The target was an R3H domain-containing protein from Cyanobacteriota.

Target sequence: MKETMQKRGQEWLENLLKKMGLATAVRVEVIEGWSGQETSWLTIDPSPLNTSQIEQLVGTGGESLDAIQYLINAILNLGQDREEQGSFTVELNGYRHQRQQEVQKMAEVAAYTVRQTAVEFEMKALSSAERREVHQFLQSYEDLETESVGKEPHRCLIVRVRPQLRE

Starting minibinder sequence: SNEEEDEKIIEKAREVLKDKFKVSDKDVEKGIEKLRELLKSGRRNLLVLKNGTVIPLSEARNYMEEVKGAVILFFSAKAILV

Structure prediction before any mutation:
């Protein structure tokens, strides 16, 4: 992701927080994620926020933070060519790091289970960003493939043995 | 006091939809009705789309292309143009 896009993301999120009455700094850093993808991490500084404000930004099960992340990605990629489009990860108070560890463990369990049983595995309750991460992680498994099926909010990721190897 | 905050949210949404984005009276009424429904259920983090549709912020993912047209974010009764 280009430096100008990173700066746009930082400024956009800082401005949003200021308008919410939750003004705080946002740090930007390009990080290679657990599945090998690069994203720009926008980390919200929790130090001036109280517990109630942090809980509000994160929301039940991370719903609010996920939605803010979705919103920034949708808005800032608007009008950009596909090759210029970027990806932002929004972090507050360690929530995103913890969630990614959980998703990685789920992906490892799914891969192990499919390899042991040859029965396809349905991964539910993942965001679209998380499904992409799992897909990229499992690409290194030569014997496995994934497919997203269904529509939000019930869209899931199917993990299964590649068709030419099921025999 | 929640009724007072709810009325402020409703008034702001109507103003922006009608005056700034020229949403039809019919679509403004639909949006306001949905907004009241969500507020009554306790939802305070809401997204208003350019066409007058109102959704909980947590459901933004279900409206992929429509979210690109989002115009108002309500966060704890504060209205934010995005």
């Amino acid at each position: 992701m280009k430096e100008t896009m990173q700066k746009r993301g930082q400024e956009w999120l800082e401005n949003l927080l200021k308008k919410m009455g939750l003004a705080t700094a946002v740090r930007v850093e390009v990080i290679e994620g657990w599945s090998g993808q690069e994203t720009s991490w926008l980390t919200i500084d929790p130090s001036p926020l109280n517990t109630s404000q942090i809980e509000q930004l994160v929301g039940t099960g991370g719903e609010s933070l996920d939605a803010i992340q979705y919103l920034i990605n949708a808005i800032l990629n608007l009008g950009q060519d596909r090759e210029e489009q970027g990806s932002f990860t929004v972090e507050l108070n360690g929530y995103r790091h913890q969630r990614q560890q959980e998703v990685q463990k789920m992906a490892e369990v799914a891969a192990y289970t499919v390899r042991q049983t040859a029965v396809e595995f349905e991964m539910k309750a993942l965001s679209s960003a998380e499904r992409r991460e799992v897909h990229q992680f499992l690409q290194s498994y030569e014997d496995l493939e994934t497919e997203s099926v269904g529509k939000e909010p019930h869209r899931c990721l199917i993990v299964r043995v590649r068709p030419q190897l099921r025999e | 006091s929640n009724e007072e905050e709810d009325e402020k949210i409703i008034e702001k949404a109507r103003e922006v939809l009608k005056d700034k984005f020229k949403v039809s009276d019919k679509d403004v009424e639909k949006g306001i009705e949905k907004l009241r429904e969500l507020l009554k259920s306790g939802r305070r983090n809401l997204l208003v789309l350019k066409n007058g549709t109102v959704i909980p912020l947590s459901e933004a993912r279900n409206y992929m292309e429509e979210v690109k047209g989002a115009v108002i974010l309500f966060f704890s009764a504060k209205a934010i143009l995005v």

All structures and outcomes here were computed predictions, not laboratory measurements.

## Design 1: F75M

The binder's loop residue F75 lay against the target's M20, L22, Q56 and L57. F75M: essentially no change in predicted binding. Methionine kept only the Q56 contact, so the contacts did not explain the tie, though both side chains are sizeable and hydrophobic. The starting binder remained the parent sequence, the one on which further swaps were made.

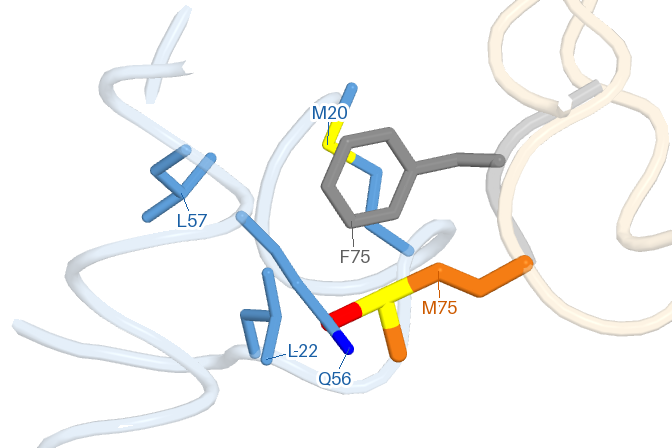
F75M, with the old side chain in gray, the new one in orange, and target M20, L22, Q56 and L57 in blue. Here and below, any dashes link polar atoms that lie close in one sampled model; a bond that most other predictions lack is treated as absent in the text.

## Design 2: K68L+L73V

The binder's K68, in a loop, rested on target L78, while L73, in strand 3, grazed target L16 and M20. As far as predicted binding went, K68L+L73V was detrimental. No reliable pose emerged, so neither the new contacts nor the swap responsible could be identified. Both swaps were dropped.

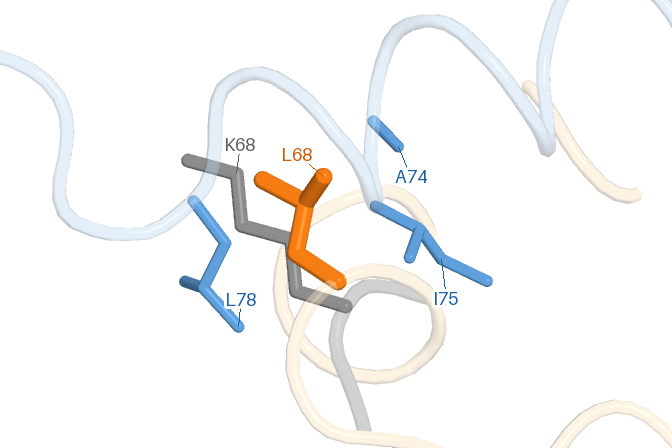
K68L near target A74, I75 and L78, with the variant laid onto the parent's pose.

## Design 3: M64P+F75W

The binder's loop residue M64 brushed target Y70, and F75 touched target M20, L22, Q56 and L57. Relative to the parent sequence, M64P+F75W made a better predicted binder, and both swaps were kept.

P64 still only brushed Y70, and W75 rested on Q56. Elsewhere, binder R43 gained a salt bridge to target E63. Proline may have stiffened its loop while tryptophan offered a broader surface, but this design could not separate their effects.

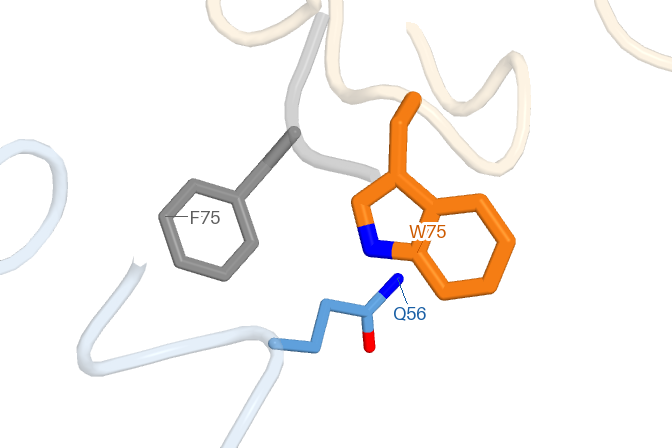
F75W beside target Q56, with the old binder laid onto the new pose.

## Design 4: P64A

The binder's new P64 made only glancing contact with target Y70. Once P64A was made, the binder was expected to grip the target more loosely than the parent sequence did. Alanine had no steady target contact. Since proline had touched so little, its value probably lay in restricting the loop's backbone. P64 stayed.

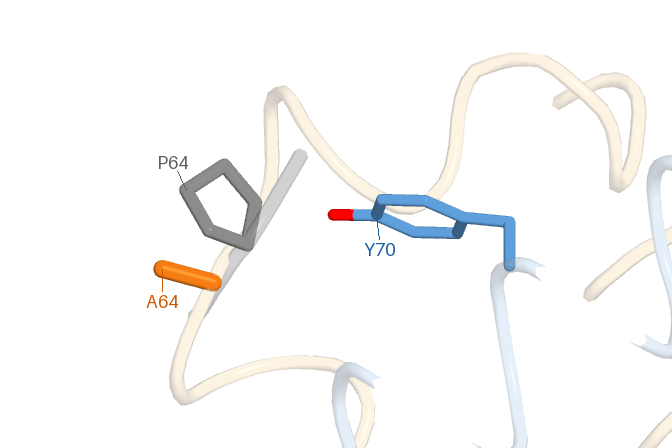
P64A beside target Y70.

## Design 5: N45A

The binder's N45, in a loop, lightly touched target E63 and S64. N45A: a worse predicted binder. Alanine held no steady contact, and the pose shifted. Binder R43 lost its salt bridge to target E63, and binder I72 left target L71. The polar asparagine may therefore have helped to orient the binder, and it was retained.

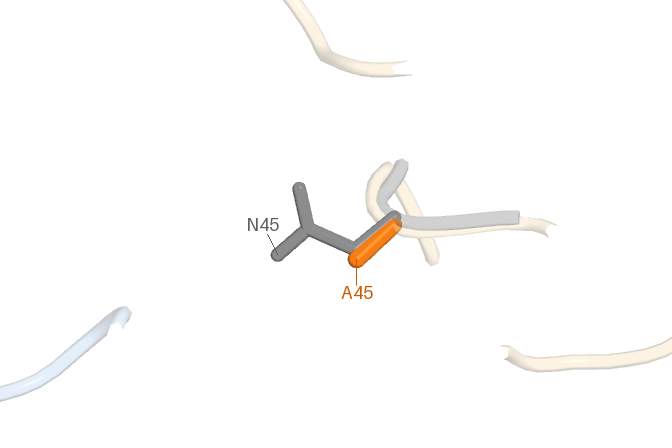
N45A, with the old binder laid onto the new pose and no target residue close enough to draw.

## Design 6: S58W+R61Y

The binder's loop residues S58 and R61 lay against target E63 and Y70, respectively. For modelled binding, S58W+R61Y was detrimental. W58 touched target P153 instead of E63, while Y61 met target Y70 and E152 and made a backbone hydrogen bond to Y70. These contacts did not explain the decline, although two bulky rings may have been hard to accommodate. Neither swap was kept.

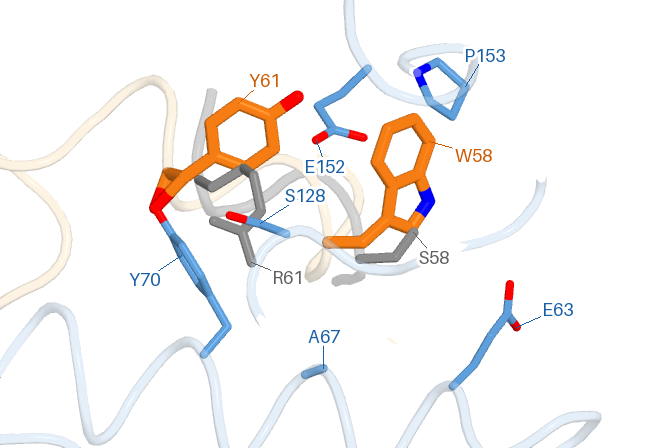
S58W+R61Y among target E63, A67, Y70, S128, E152 and P153.

## Design 7: I80V

The binder's I80, in strand 4, sat against the target's helical residues L16, K19 and M20. Compared with the parent sequence, I80V made a far better predicted binder, and it was carried forward.

Valine kept L16 and K19 but gave up M20. Elsewhere, binder A60 reached target L71, and binder W75 reached target L22. Valine is branched and hydrophobic like isoleucine but one carbon smaller, which plausibly let the surrounding interface settle closer.

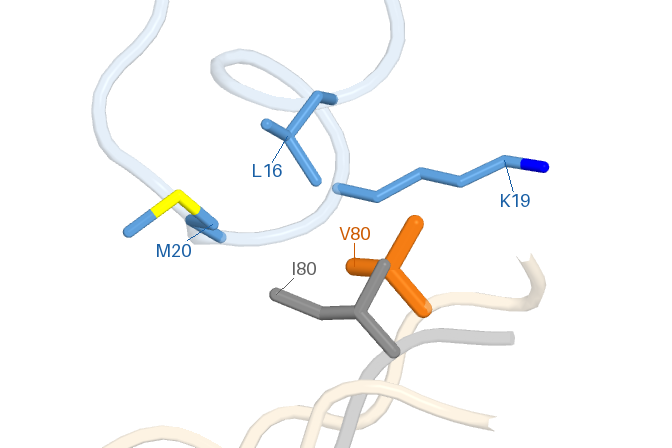
I80V against target L16, K19 and M20.

## Design 8: F74M+V80D

The binder's F74, in strand 3, covered target L16 and M20, and V80 touched target L16 and K19. With F74M+V80D, the binder was predicted to grip far more loosely than the parent sequence, and the pair was discarded.

M74 kept only M20, and D80 had no steady contact. Binder I72 lost target L71, and binder W75 lost target M20 and L22. Placing a charge against a largely hydrophobic patch was probably costly, though removing the aromatic ring may also have mattered.

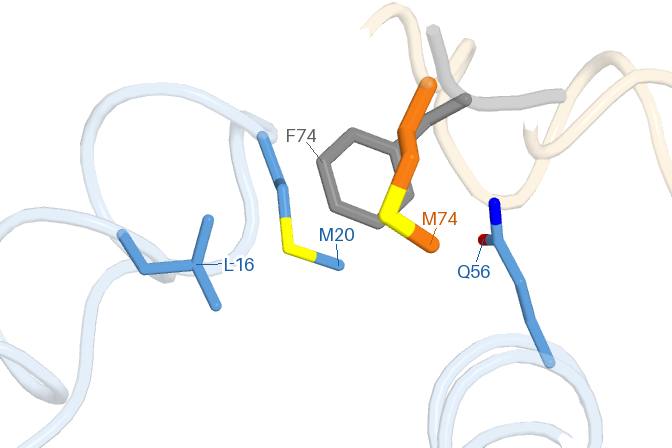
F74M near target L16, M20 and Q56.

## Design 9: A60Y+V80I

The binder's loop residue A60 nestled against target Y70 and L71, and V80 against target L16 and K19. A60Y+V80I: a far worse predicted binder, so the parent sequence stood.

Y60 touched target D66, A67 and Y70 and hydrogen-bonded to the D66 backbone, while I80 regained target M20. However, binder N45 lost a hydrogen bond to the target's Q56 backbone, and binder K68 left target L78. Isoleucine had already fared much worse than valine at position 80, so tyrosine's share was uncertain.

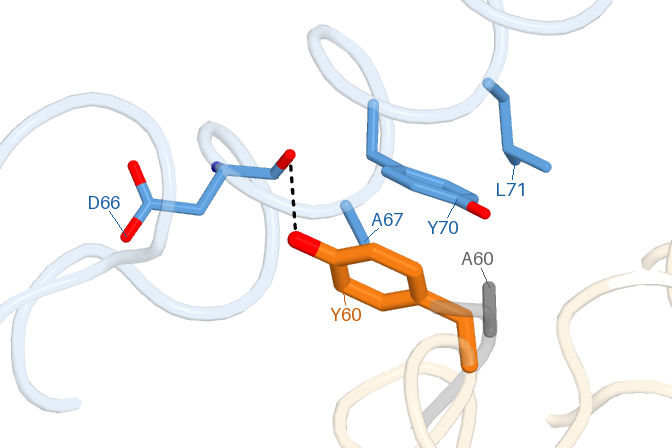
A60Y among target D66, A67, Y70 and L71.

## Design 10: R61M+S76N

In the binder's loops, R61 leaned on target Y70 and S76 skimmed target M20. As far as computed binding went, R61M+S76N was beneficial, and both swaps joined the parent sequence.

M61 touched target Y70 and E152, and N76 hydrogen-bonded to the M20 backbone, although binder A60 lost target L71. Methionine may have suited the tyrosine ring, and asparagine may have reached farther than serine could. Neither swap was tested alone.

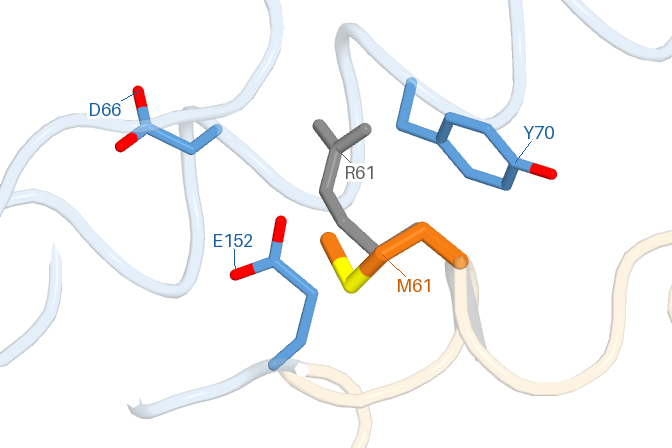
R61M near target D66, Y70 and E152.

## Design 11: W75H

By this point, the binder's W75 spanned target M20, L22, Q56 and L57. Relative to the parent sequence, W75H made a far poorer predicted binder. Histidine merely grazed Q56. Its smaller, more polar ring probably could not cover this mostly hydrophobic patch, and W75 stayed.

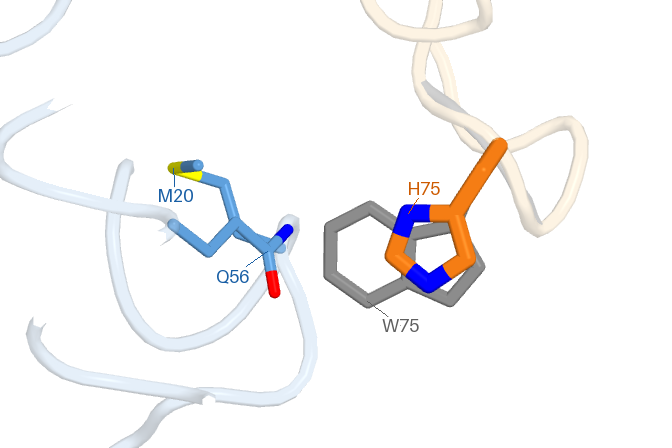
W75H near target M20 and Q56, with the old binder laid onto the new pose.

## Design 12: I72A+W75N

The binder's I72, in strand 3, pressed on target L71, while W75 covered target M20, L22, Q56 and L57. Once I72A+W75N was made, the predicted grip was far looser than that of the parent sequence.

A72 scarcely reached L71, N75 had no steady contact, and binder N45 lost its hydrogen bond to the Q56 backbone. Both swaps removed hydrophobic surface, so either could have contributed. Neither was kept.

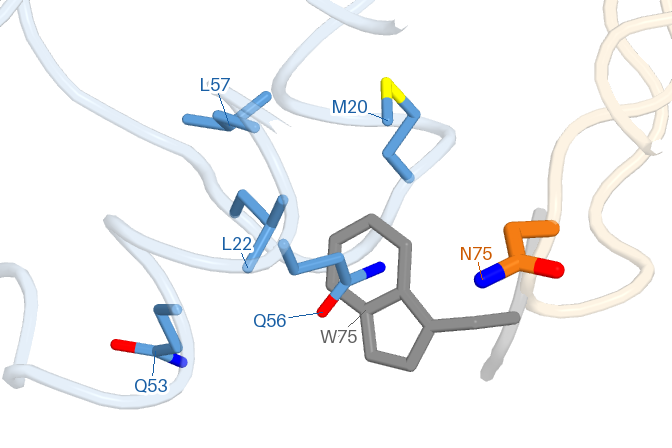
W75N near target M20, L22, Q53, Q56 and L57.

## Design 13: A60L

The binder's A60 now rested only on target Y70. A60L: a worse predicted binder. Leucine touched target A67, Y70 and L71, so wider contact did not mean a better outcome. Its bulk may have disturbed the loop's fit against this helix, and alanine was retained.

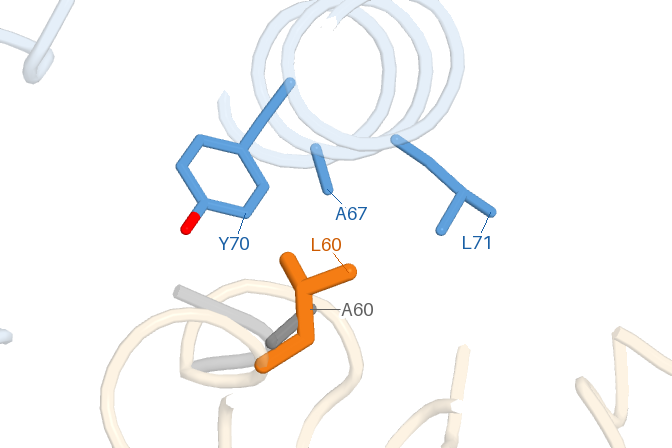
A60L against target A67, Y70 and L71.

## Design 14: N76E+V80I

The binder's N76 hydrogen-bonded to the target's M20 backbone, and V80 touched target L16 and K19. For predicted binding, N76E+V80I was strongly detrimental, and the pair was dropped.

E76 had no steady contact, while I80 again added M20. Binder N62 gained target K151, but binder N45, F74 and W75 lost their respective contacts with target Q56, L16 and M20. A charged glutamate side chain cannot donate a hydrogen bond as asparagine can, which may have compounded the cost of isoleucine.

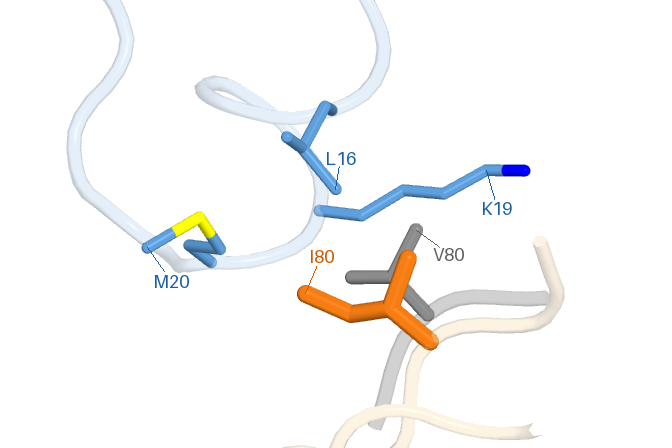
V80I against target L16, K19 and M20.

## Design 15: M61R+W75F

The binder's M61 touched target Y70 and E152, and W75 touched target M20, L22, Q56 and L57. Against the parent sequence, M61R+W75F made a poorer predicted binder. R61 kept both partners, whereas F75 kept only L22 and Q56. Reduced coverage by the smaller ring was a plausible cause, but arginine's part could not be excluded. Neither swap was adopted.

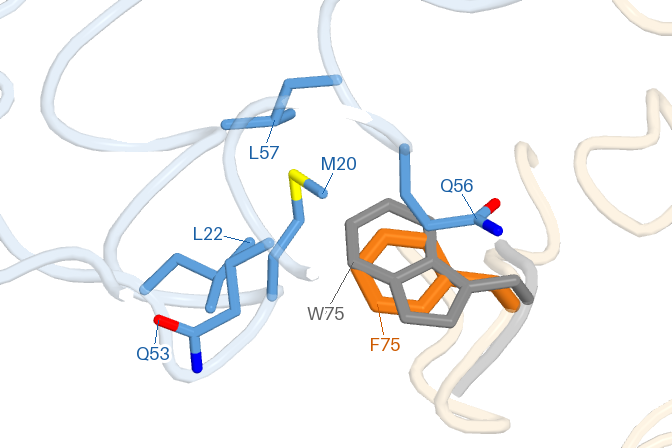
W75F near target M20, L22, Q53, Q56 and L57.

## The best design

Design 10 was the best overall, carrying R61M+M64P+F75W+S76N+I80V relative to the start. It was predicted to bind far better than the starting binder, and its interface was modelled with confidence.

Final sequence: SNEEEDEKIIEKAREVLKDKFKVSDKDVEKGIEKLRELLKSGRRNLLVLKNGTVIPLSEAMNYPEEVKGAVILFWNAKAVLV

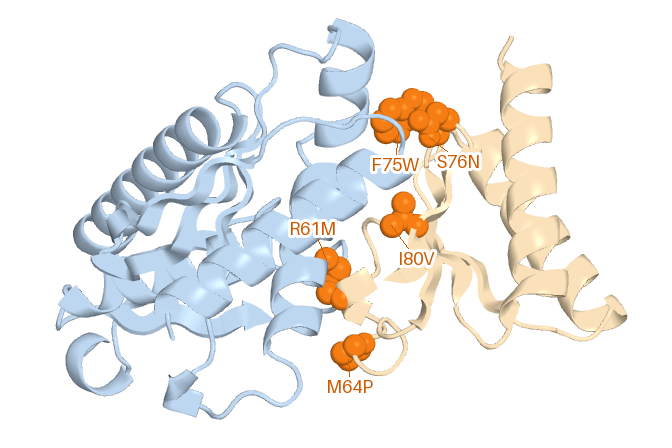
The final complex, with the target in pale blue, the binder in pale orange, and side chains that differ from the start as orange spheres.

## What the target wanted from a binder

The predictions favored hydrophobic cover of two target patches. On the patch around target L16, M20, L22 and L57, the best binder placed aromatic F74 and W75 and compact V80, with K78 also lying on M20. Valine's advantage over isoleucine was large and shown by a single swap. Tryptophan's advantage over phenylalanine appeared only in paired swaps.

On the helical patch of target A67, Y70, L71 and I75, the binder used hydrophobic L57, A60, M61, V67, I72 and V82, with K68 on neighboring target L78. Here the predictions preferred alanine to leucine at binder position 60, and proline to alanine at 64.

Polar contacts completed the modelled interface. Binder R43 formed a salt bridge with target E63, binder N45 hydrogen-bonded to target S64 and the Q56 backbone, and binder N76 hydrogen-bonded to the target's M20 backbone.

The predictions argued against smaller polar residues at binder position 75, extra bulk at 60 or 80, and removal of the amide at 45. Acidic residues at 76 or 80 and smaller side chains at 72 or 74 also looked unfavorable, though each was tried only alongside another swap.